Substitutions in a nanobody against a Gemella FeS cluster biogenesis protein

The target is an FeS cluster biogenesis domain-containing protein from Gemella.

Target sequence, possibly one domain of the protein: MANTDNQLILITDVAVGKFQEMLFDADKRDSYLKISIALEGTQMHYAIDIKDELEDGDKVLNFGDLKVLVNEEDELLLKGLEIDYVQDEYGSEFTLHNPNMIEIYDDEDGGCCGNGCCCG

Starting nanobody, numbered sequentially rather than by an antibody scheme: QVQLVESGGGLVQAGGSLRLSCAASGRISSIDHMGWFRQAPGKEREFVAAINWSGGRTYYADSVKGRFTISRDNAKNTVYLQMNSLKPEDTAVYYCAAFYAFRTSDYIPYRLAYWGQGTQVTVSS

Folding the sequences together gives this model.
Amino acid sequence: MANTDNQLILITDVAVGKFQEMLFDADKRDSYLKISIALEGTQMHYAIDIKDELEDGDKVLNFGDLKVLVNEEDELLLKGLEIDYVQDEYGSEFTLHNPNMIEIYDDEDGGCCGNGCCCG
Amino acid sequence: QVQLVESGGGLVQAGGSLRLSCAASGRISSIDHMGWFRQAPGKEREFVAAINWSGGRTYYADSVKGRFTISRDNAKNTVYLQMNSLKPEDTAVYYCAAFYAFRTSDYIPYRLAYWGQGTQVTVSS
Repeated sequence: MANTDNQLILITDVAVGKFQEMLFDADKRDSYLKISIALEGTQMHYAIDIKDELEDGDKVLNFGDLKVLVNEEDELLLKGLEIDYVQDEYGSEFTLHNPNMIEIYDDEDGGCCGNGCCCG
Repeated sequence: QVQLVESGGGLVQAGGSLRLSCAASGRISSIDHMGWFRQAPGKEREFVAAINWSGGRTYYADSVKGRFTISRDNAKNTVYLQMNSLKPEDTAVYYCAAFYAFRTSDYIPYRLAYWGQGTQVTVSS
């Protein structure tokens, strides 16, 4: 279990370790990992970026030595986000789950499937 | 500091074949996926194909299924894109990418990526 007192988001210890490897591989060990919400039409997507500095409204969440930024504009939508790193028969990858996302976002006719684009 | 170097691009007639290679070096211990994106003039960069590094699962855009095959050589830290039955609309700069995929429900909503410099593929009619 990741050591955080914020309770805004949960990142498991395994996922924290993987994010730290990711930052190390990018030669960005001291950088921030920013988690945000991006909107594409009516679809919401999580965005994860590496940032070297804070922007207005950014709050810092600490998971051991991993520093995570969340902007106040995104707080409500990110509350309850759980991030894990899992391995199954298809390989290893991060997973994101937020039960609050189901209640906040519902049926819209904005999908873009069919021409090789990703649908969210 | 992951570095990706593409090779194998060039000029080919429609119906022909090319094989792109992408060699990865540097700190590659945490790479989840490697793959190919392409960008034609005046268009957005689009996904072509990817392979999960640890499990070998492959992914293809609908426009290339059945014609392109992605594979890897673990000993050389290299992925390959075999492109068969090439069409003029496949003309683009092809970029190798190494990236982290995120799974939520039934899709991958976002990923961090390292990019190569790109290699030109031109398919003449």

Nothing here has been measured in an assay: the structures and all effects on binding are a model's predictions.

We begin with S29->N/G55->E, in the binder's CDR1 and CDR2, which is computed to be unfavorable. Beforehand, S29 only grazes target D25, and G55 grazes target Y90 and G91. The variant cannot be placed with confidence. A glutamate may be unwelcome near the target's acidic D88 and E89, but we cannot separate the two substitutions, and neither is kept.

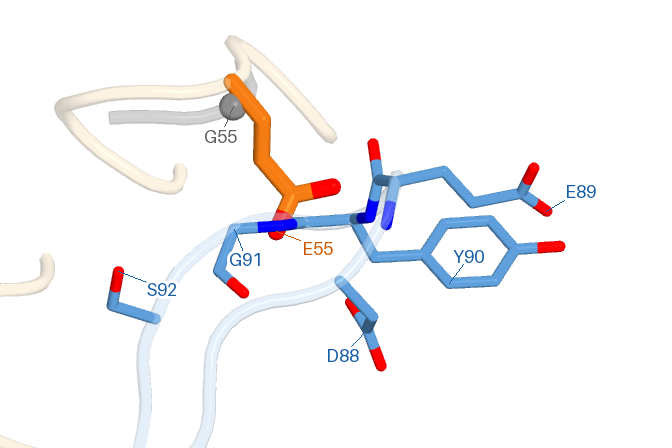
G55->E laid onto the earlier pose near target Y90 and G91, with the old side chain gray, the new one orange and target residues blue. The close-ups each come from a single predicted structure, whose polar contacts are dashed; the discussion ignores those that don't recur across predictions.

Next comes D106->N/L112->H/A113->P in CDR3, computed to be favorable. The pose shifts, and binder N106 packs against target G110, where the aspartate had no steady partner. Binder H112 gives up the leucine's packing on target M22 and I50, while position 113 stays without a lasting contact. Shedding a negative charge may suit this acidic target, though no single substitution can take the credit. This becomes the best design so far.

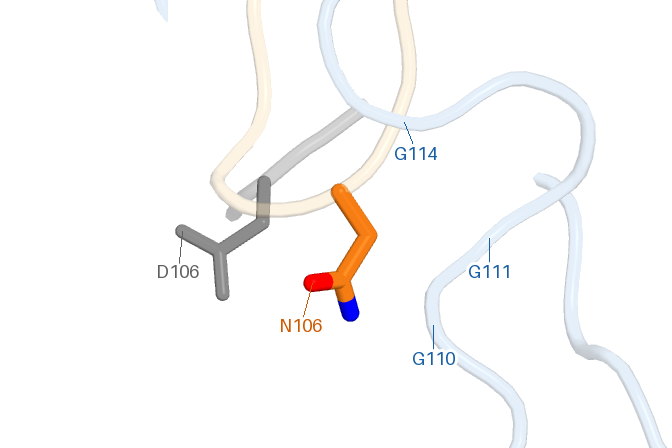
D106->N near target G110, G111 and G114, with the old binder laid onto the new pose.

On that design, A101->L in CDR3 is computed to be about neutral. Leucine, like alanine, only brushes target E93 and F94, and binder H33 and N52 lose their contacts with that glutamate. The larger side chain seems to bring no net gain, so alanine stays.

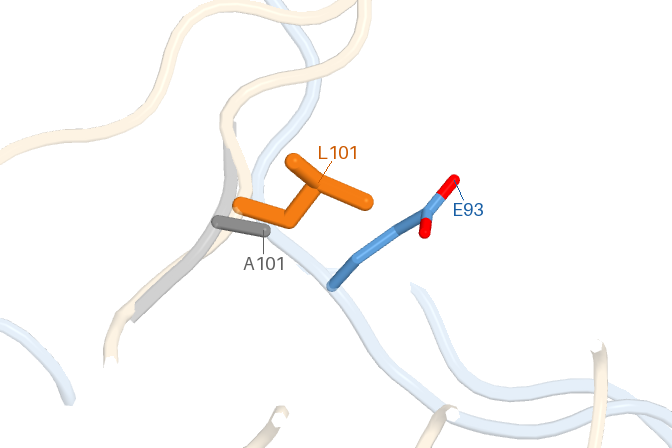
A101->L beside target E93.

One position earlier, Y100->F is computed to be strongly unfavorable. In the best design so far, the tyrosine rests on target M22 and hydrogen bonds to target D25; with phenylalanine, no reliable pose emerges. The two differ only by a hydroxyl, which suggests that a polar tip matters beside this target helix.

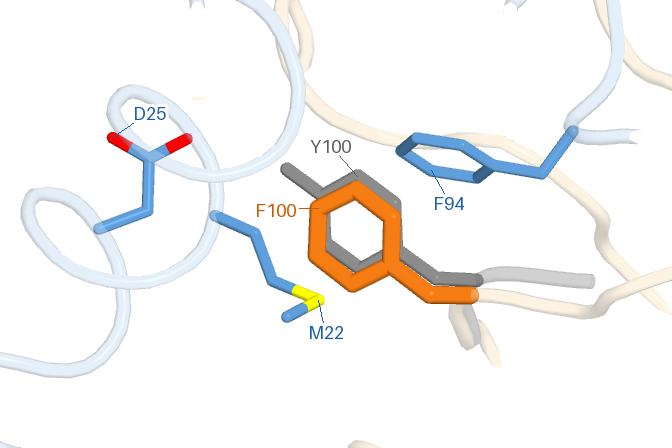
Y100->F among target M22, D25 and F94.

For the CDR3 pair R103->G/Y110->H, the computed effect is strongly unfavorable. Binder R103 forms a salt bridge with target E93 and pairs its backbone with target F94 and L96, whereas binder Y110 hardly reaches target C118. The variant's placement is uncertain. Glycine removes the charge and probably loosens the paired backbone, although the histidine may contribute too.

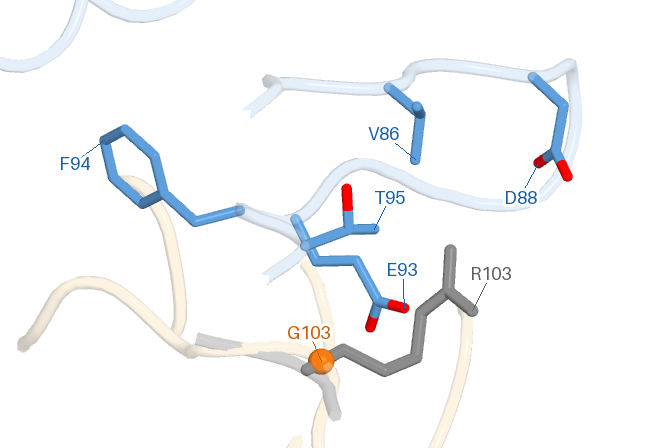
R103->G near target D88, E93, F94 and T95.

Now take A101->L/P109->D, which is computed to be favorable. In a shifted pose, binder L101 packs against target E93 and makes a backbone hydrogen bond with target F94. Binder D109 lightly touches target Y46 and C118, where proline had no stable contact, and binder S30 gains hydrogen bonds to target K18 and D25. Since leucine alone was neutral, the gain presumably needs the change at 109, by itself or in combination. Both are carried forward.

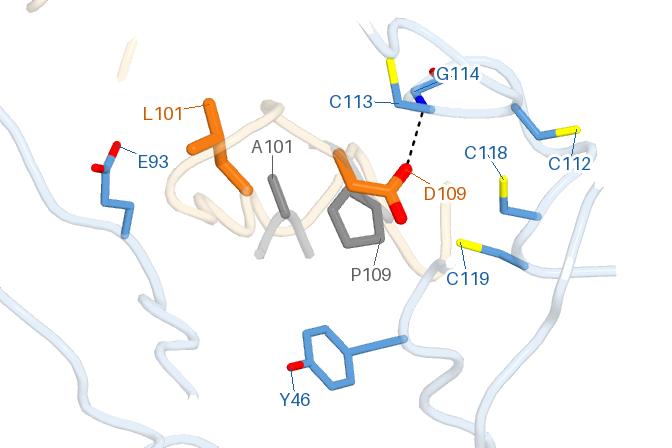
A101->L/P109->D with target Y46, E93 and C118.

Against this new reference, Y100->M is computed to be unfavorable. Methionine keeps the tyrosine's packing on target M22 and F94, but the binder moves and its S30 loses the backbone hydrogen bond to target K18. A flexible chain may hold the pose less well than a ring with a polar tip. Tyrosine stays.

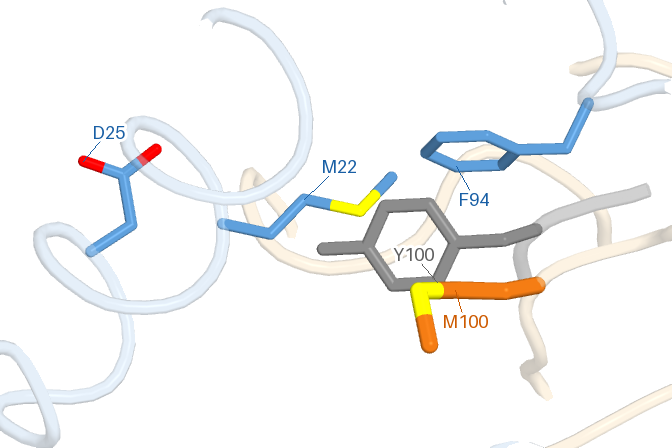
Y100->M beside target M22, D25 and F94.

Further along CDR3, R111->G is computed to be favorable. The arginine's hydrogen bond to the backbone of target Y46 disappears, and glycine makes no steady contact of its own. Elsewhere, binder G56 gains a backbone hydrogen bond with target Y90, and binder H112 leaves target M22 and bonds to target D49. Perhaps a small, flexible residue lets its neighbors settle better. This variant is now the best design so far.

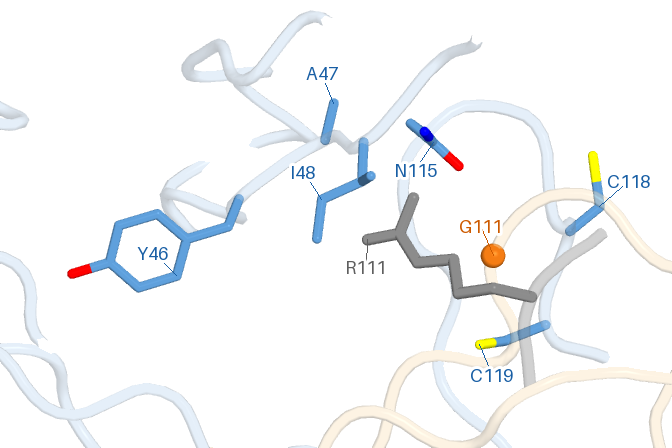
R111->G near target Y46, A47 and I48.

Together, L101->A/Y107->P/H112->L are computed to be unfavorable. Binder A101 only skims target E93 and F94. Proline loses the tyrosine's packing on target H45 and its hydrogen bond to the backbone of target Y46. Binder L112 trades the bond to target D49 for packing on target M22 and I50. The pose also shifts, bringing binder E44 near the like charge of target E40. The added hydrophobic contact apparently does not cover these costs.

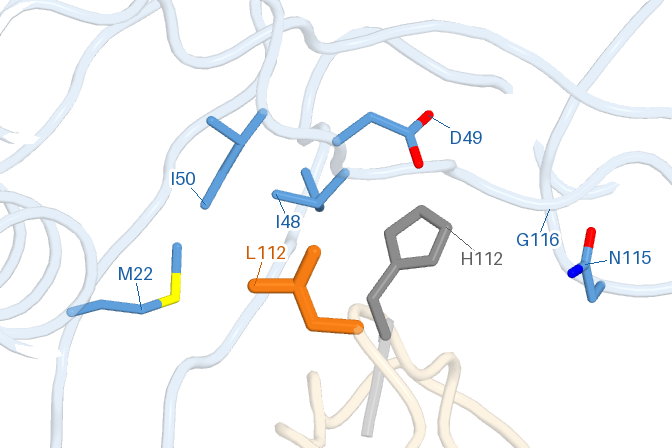
H112->L among target M22, D49 and I50.

Spanning CDR1 and CDR3, S30->E/Y100->L/T104->V is computed to be strongly unfavorable. Binder E30 lies against target A26, abandoning the serine's contacts with target K18, E21 and D25, and repulsion from those two acids is a plausible cause. Binder L100 exchanges target K18 for I48, and binder V104 adds target L96 to its contact with Y46. In the altered pose, binder D32 also loses its hydrogen bond to target Y85. Any of the three substitutions could share the blame.

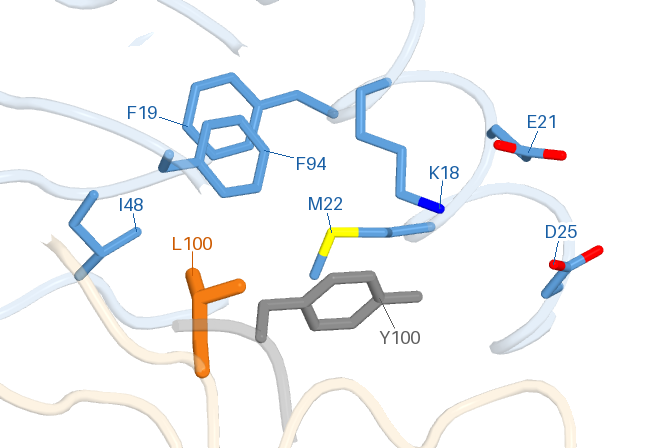
Y100->L with target K18, M22, I48 and F94.

Restoring two starting residues, L101->A/N106->D, is computed to be unfavorable. Alanine keeps the backbone bond with target F94 but no longer packs against target E93. Binder N106, in the best design so far, lies against target I104 and bonds to its backbone; aspartate merely grazes target G110 and G111. With target D106 and D107 nearby, a neutral amide may fit better than an acid, though this pair does not isolate that effect.

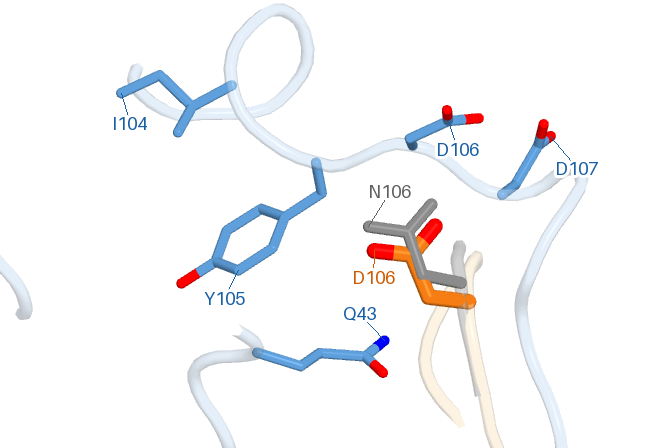
N106->D near target I104, D106 and D107.

The single substitution R103->H is computed to be strongly unfavorable. Histidine retains the backbone pairing with target F94 and L96, but the salt bridge to target E93 becomes a hydrogen bond, packing there is lost, and the pose changes. We can infer that backbone pairing is not enough, and that arginine's reach and charge matter.

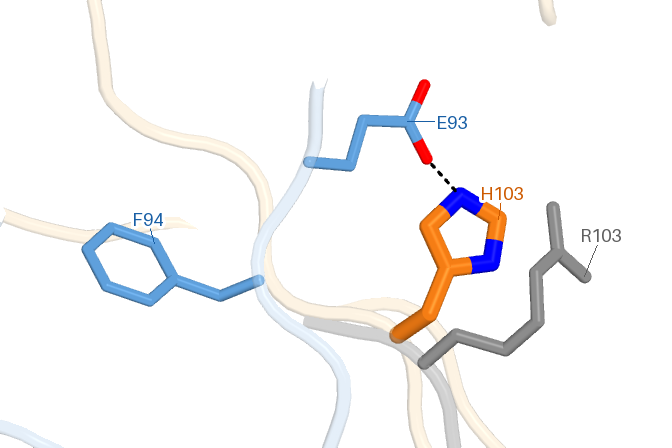
R103->H beside target E93 and F94.

Turning to CDR2, we have N52->G/Y59->P, whose computed effect is strongly unfavorable. Binder N52 sits against target G91 and hydrogen bonds to both the backbone and side chain of target S92, while binder Y59 just brushes target E93. Neither replacement holds a contact, and the bonds from binder G56 to target Y90 and binder R57 to target D88 go too. Losing the amide may unseat this loop, and proline may distort its backbone.

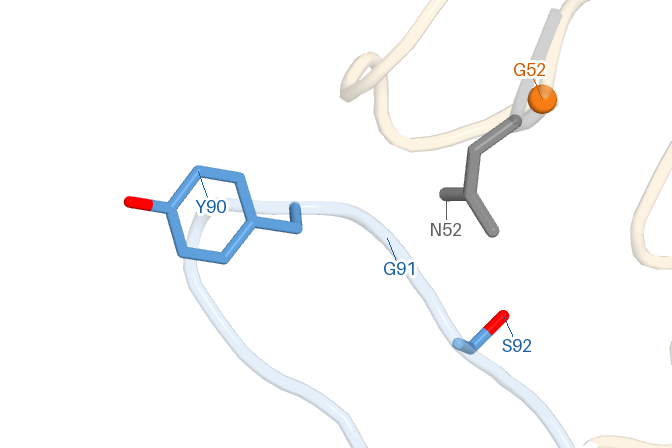
N52->G near target Y90, G91 and S92.

Back in CDR3, Y107->P/Y110->N/H112->L is computed to be unfavorable by a wide margin. In a rearranged pose, proline contacts target Q43 and H45 and pairs its backbone with target Y46. Binder N110 loses the tyrosine's packing on target C117, and binder L112 again swaps target D49 for M22 and I50. Removing two aromatic rings may be costly, but the contacts do not fully explain so large a drop.

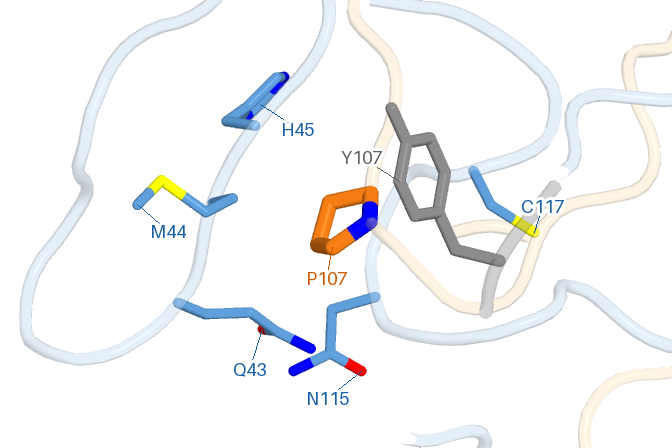
Y107->P near target Q43, H45 and C117, with the old binder laid onto the new pose.

With L101->A/Y107->P, the result is computed to be strongly unfavorable. Alanine keeps only the backbone bond to target F94, and proline loses the hold on target H45 and Y46. As the binder shifts, its S30 and N52 lose hydrogen bonds to target K18 and S92, respectively. Every variant with proline at 107 fares worse, which points to the tyrosine's value, although it is never replaced alone.

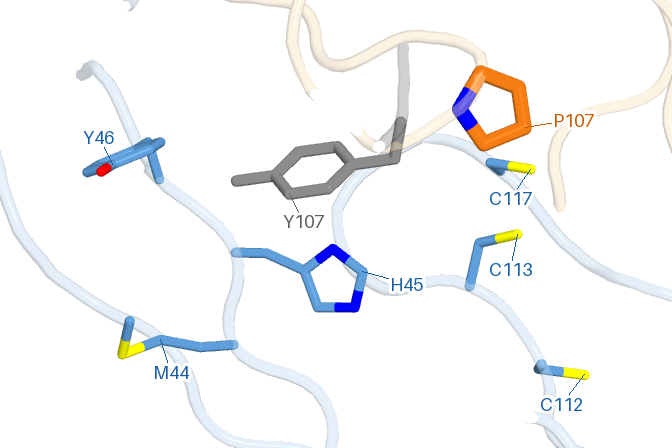
Y107->P beside target M44, H45 and Y46.

The best design overall therefore carries A101->L/D106->N/P109->D/R111->G/L112->H/A113->P, all in CDR3. It is computed to be far more favorable than the start, with moderate confidence in its predicted interface.

Its sequence is: QVQLVESGGGLVQAGGSLRLSCAASGRISSIDHMGWFRQAPGKEREFVAAINWSGGRTYYADSVKGRFTISRDNAKNTVYLQMNSLKPEDTAVYYCAAFYLFRTSNYIDYGHPYWGQGTQVTVSS

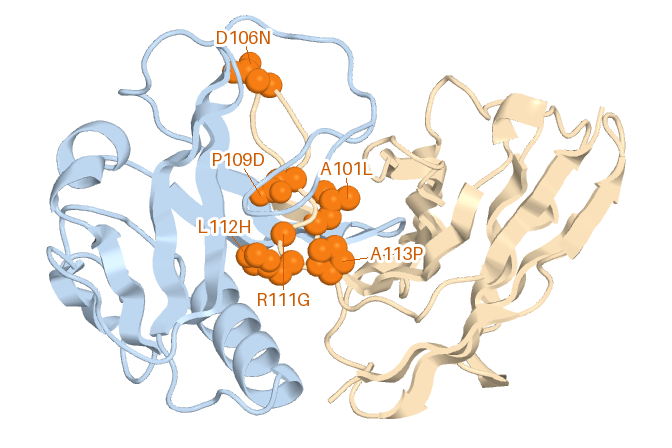
The final complex, with the target pale blue, the binder pale orange and side chains that differ from the start as orange spheres.

So what does this target want? The predictions favor a CDR3 whose residues 101 to 103 pair with the target's strand at F94 and L96. Within that stretch, binder F102, never varied, lies against hydrophobic target F19, I48, F94 and L96, and the long, positive R103 reaches target E93. They also favor tyrosine at binder position 100, against target M22, and glycine at 111.

On the less direct evidence of combined substitutions, they favor leucine at binder position 101 alongside aspartate at 109, tyrosines at 107 and 110, and modest polar side chains around the rim: binder S30 for target D25, N52 for target S92, N106 for target I104 and H112 for target D49. They argue against acids facing the target's acidic patches, proline at binder positions 59 or 107, shortening R103, and exchanging Y100 for a purely hydrophobic side chain.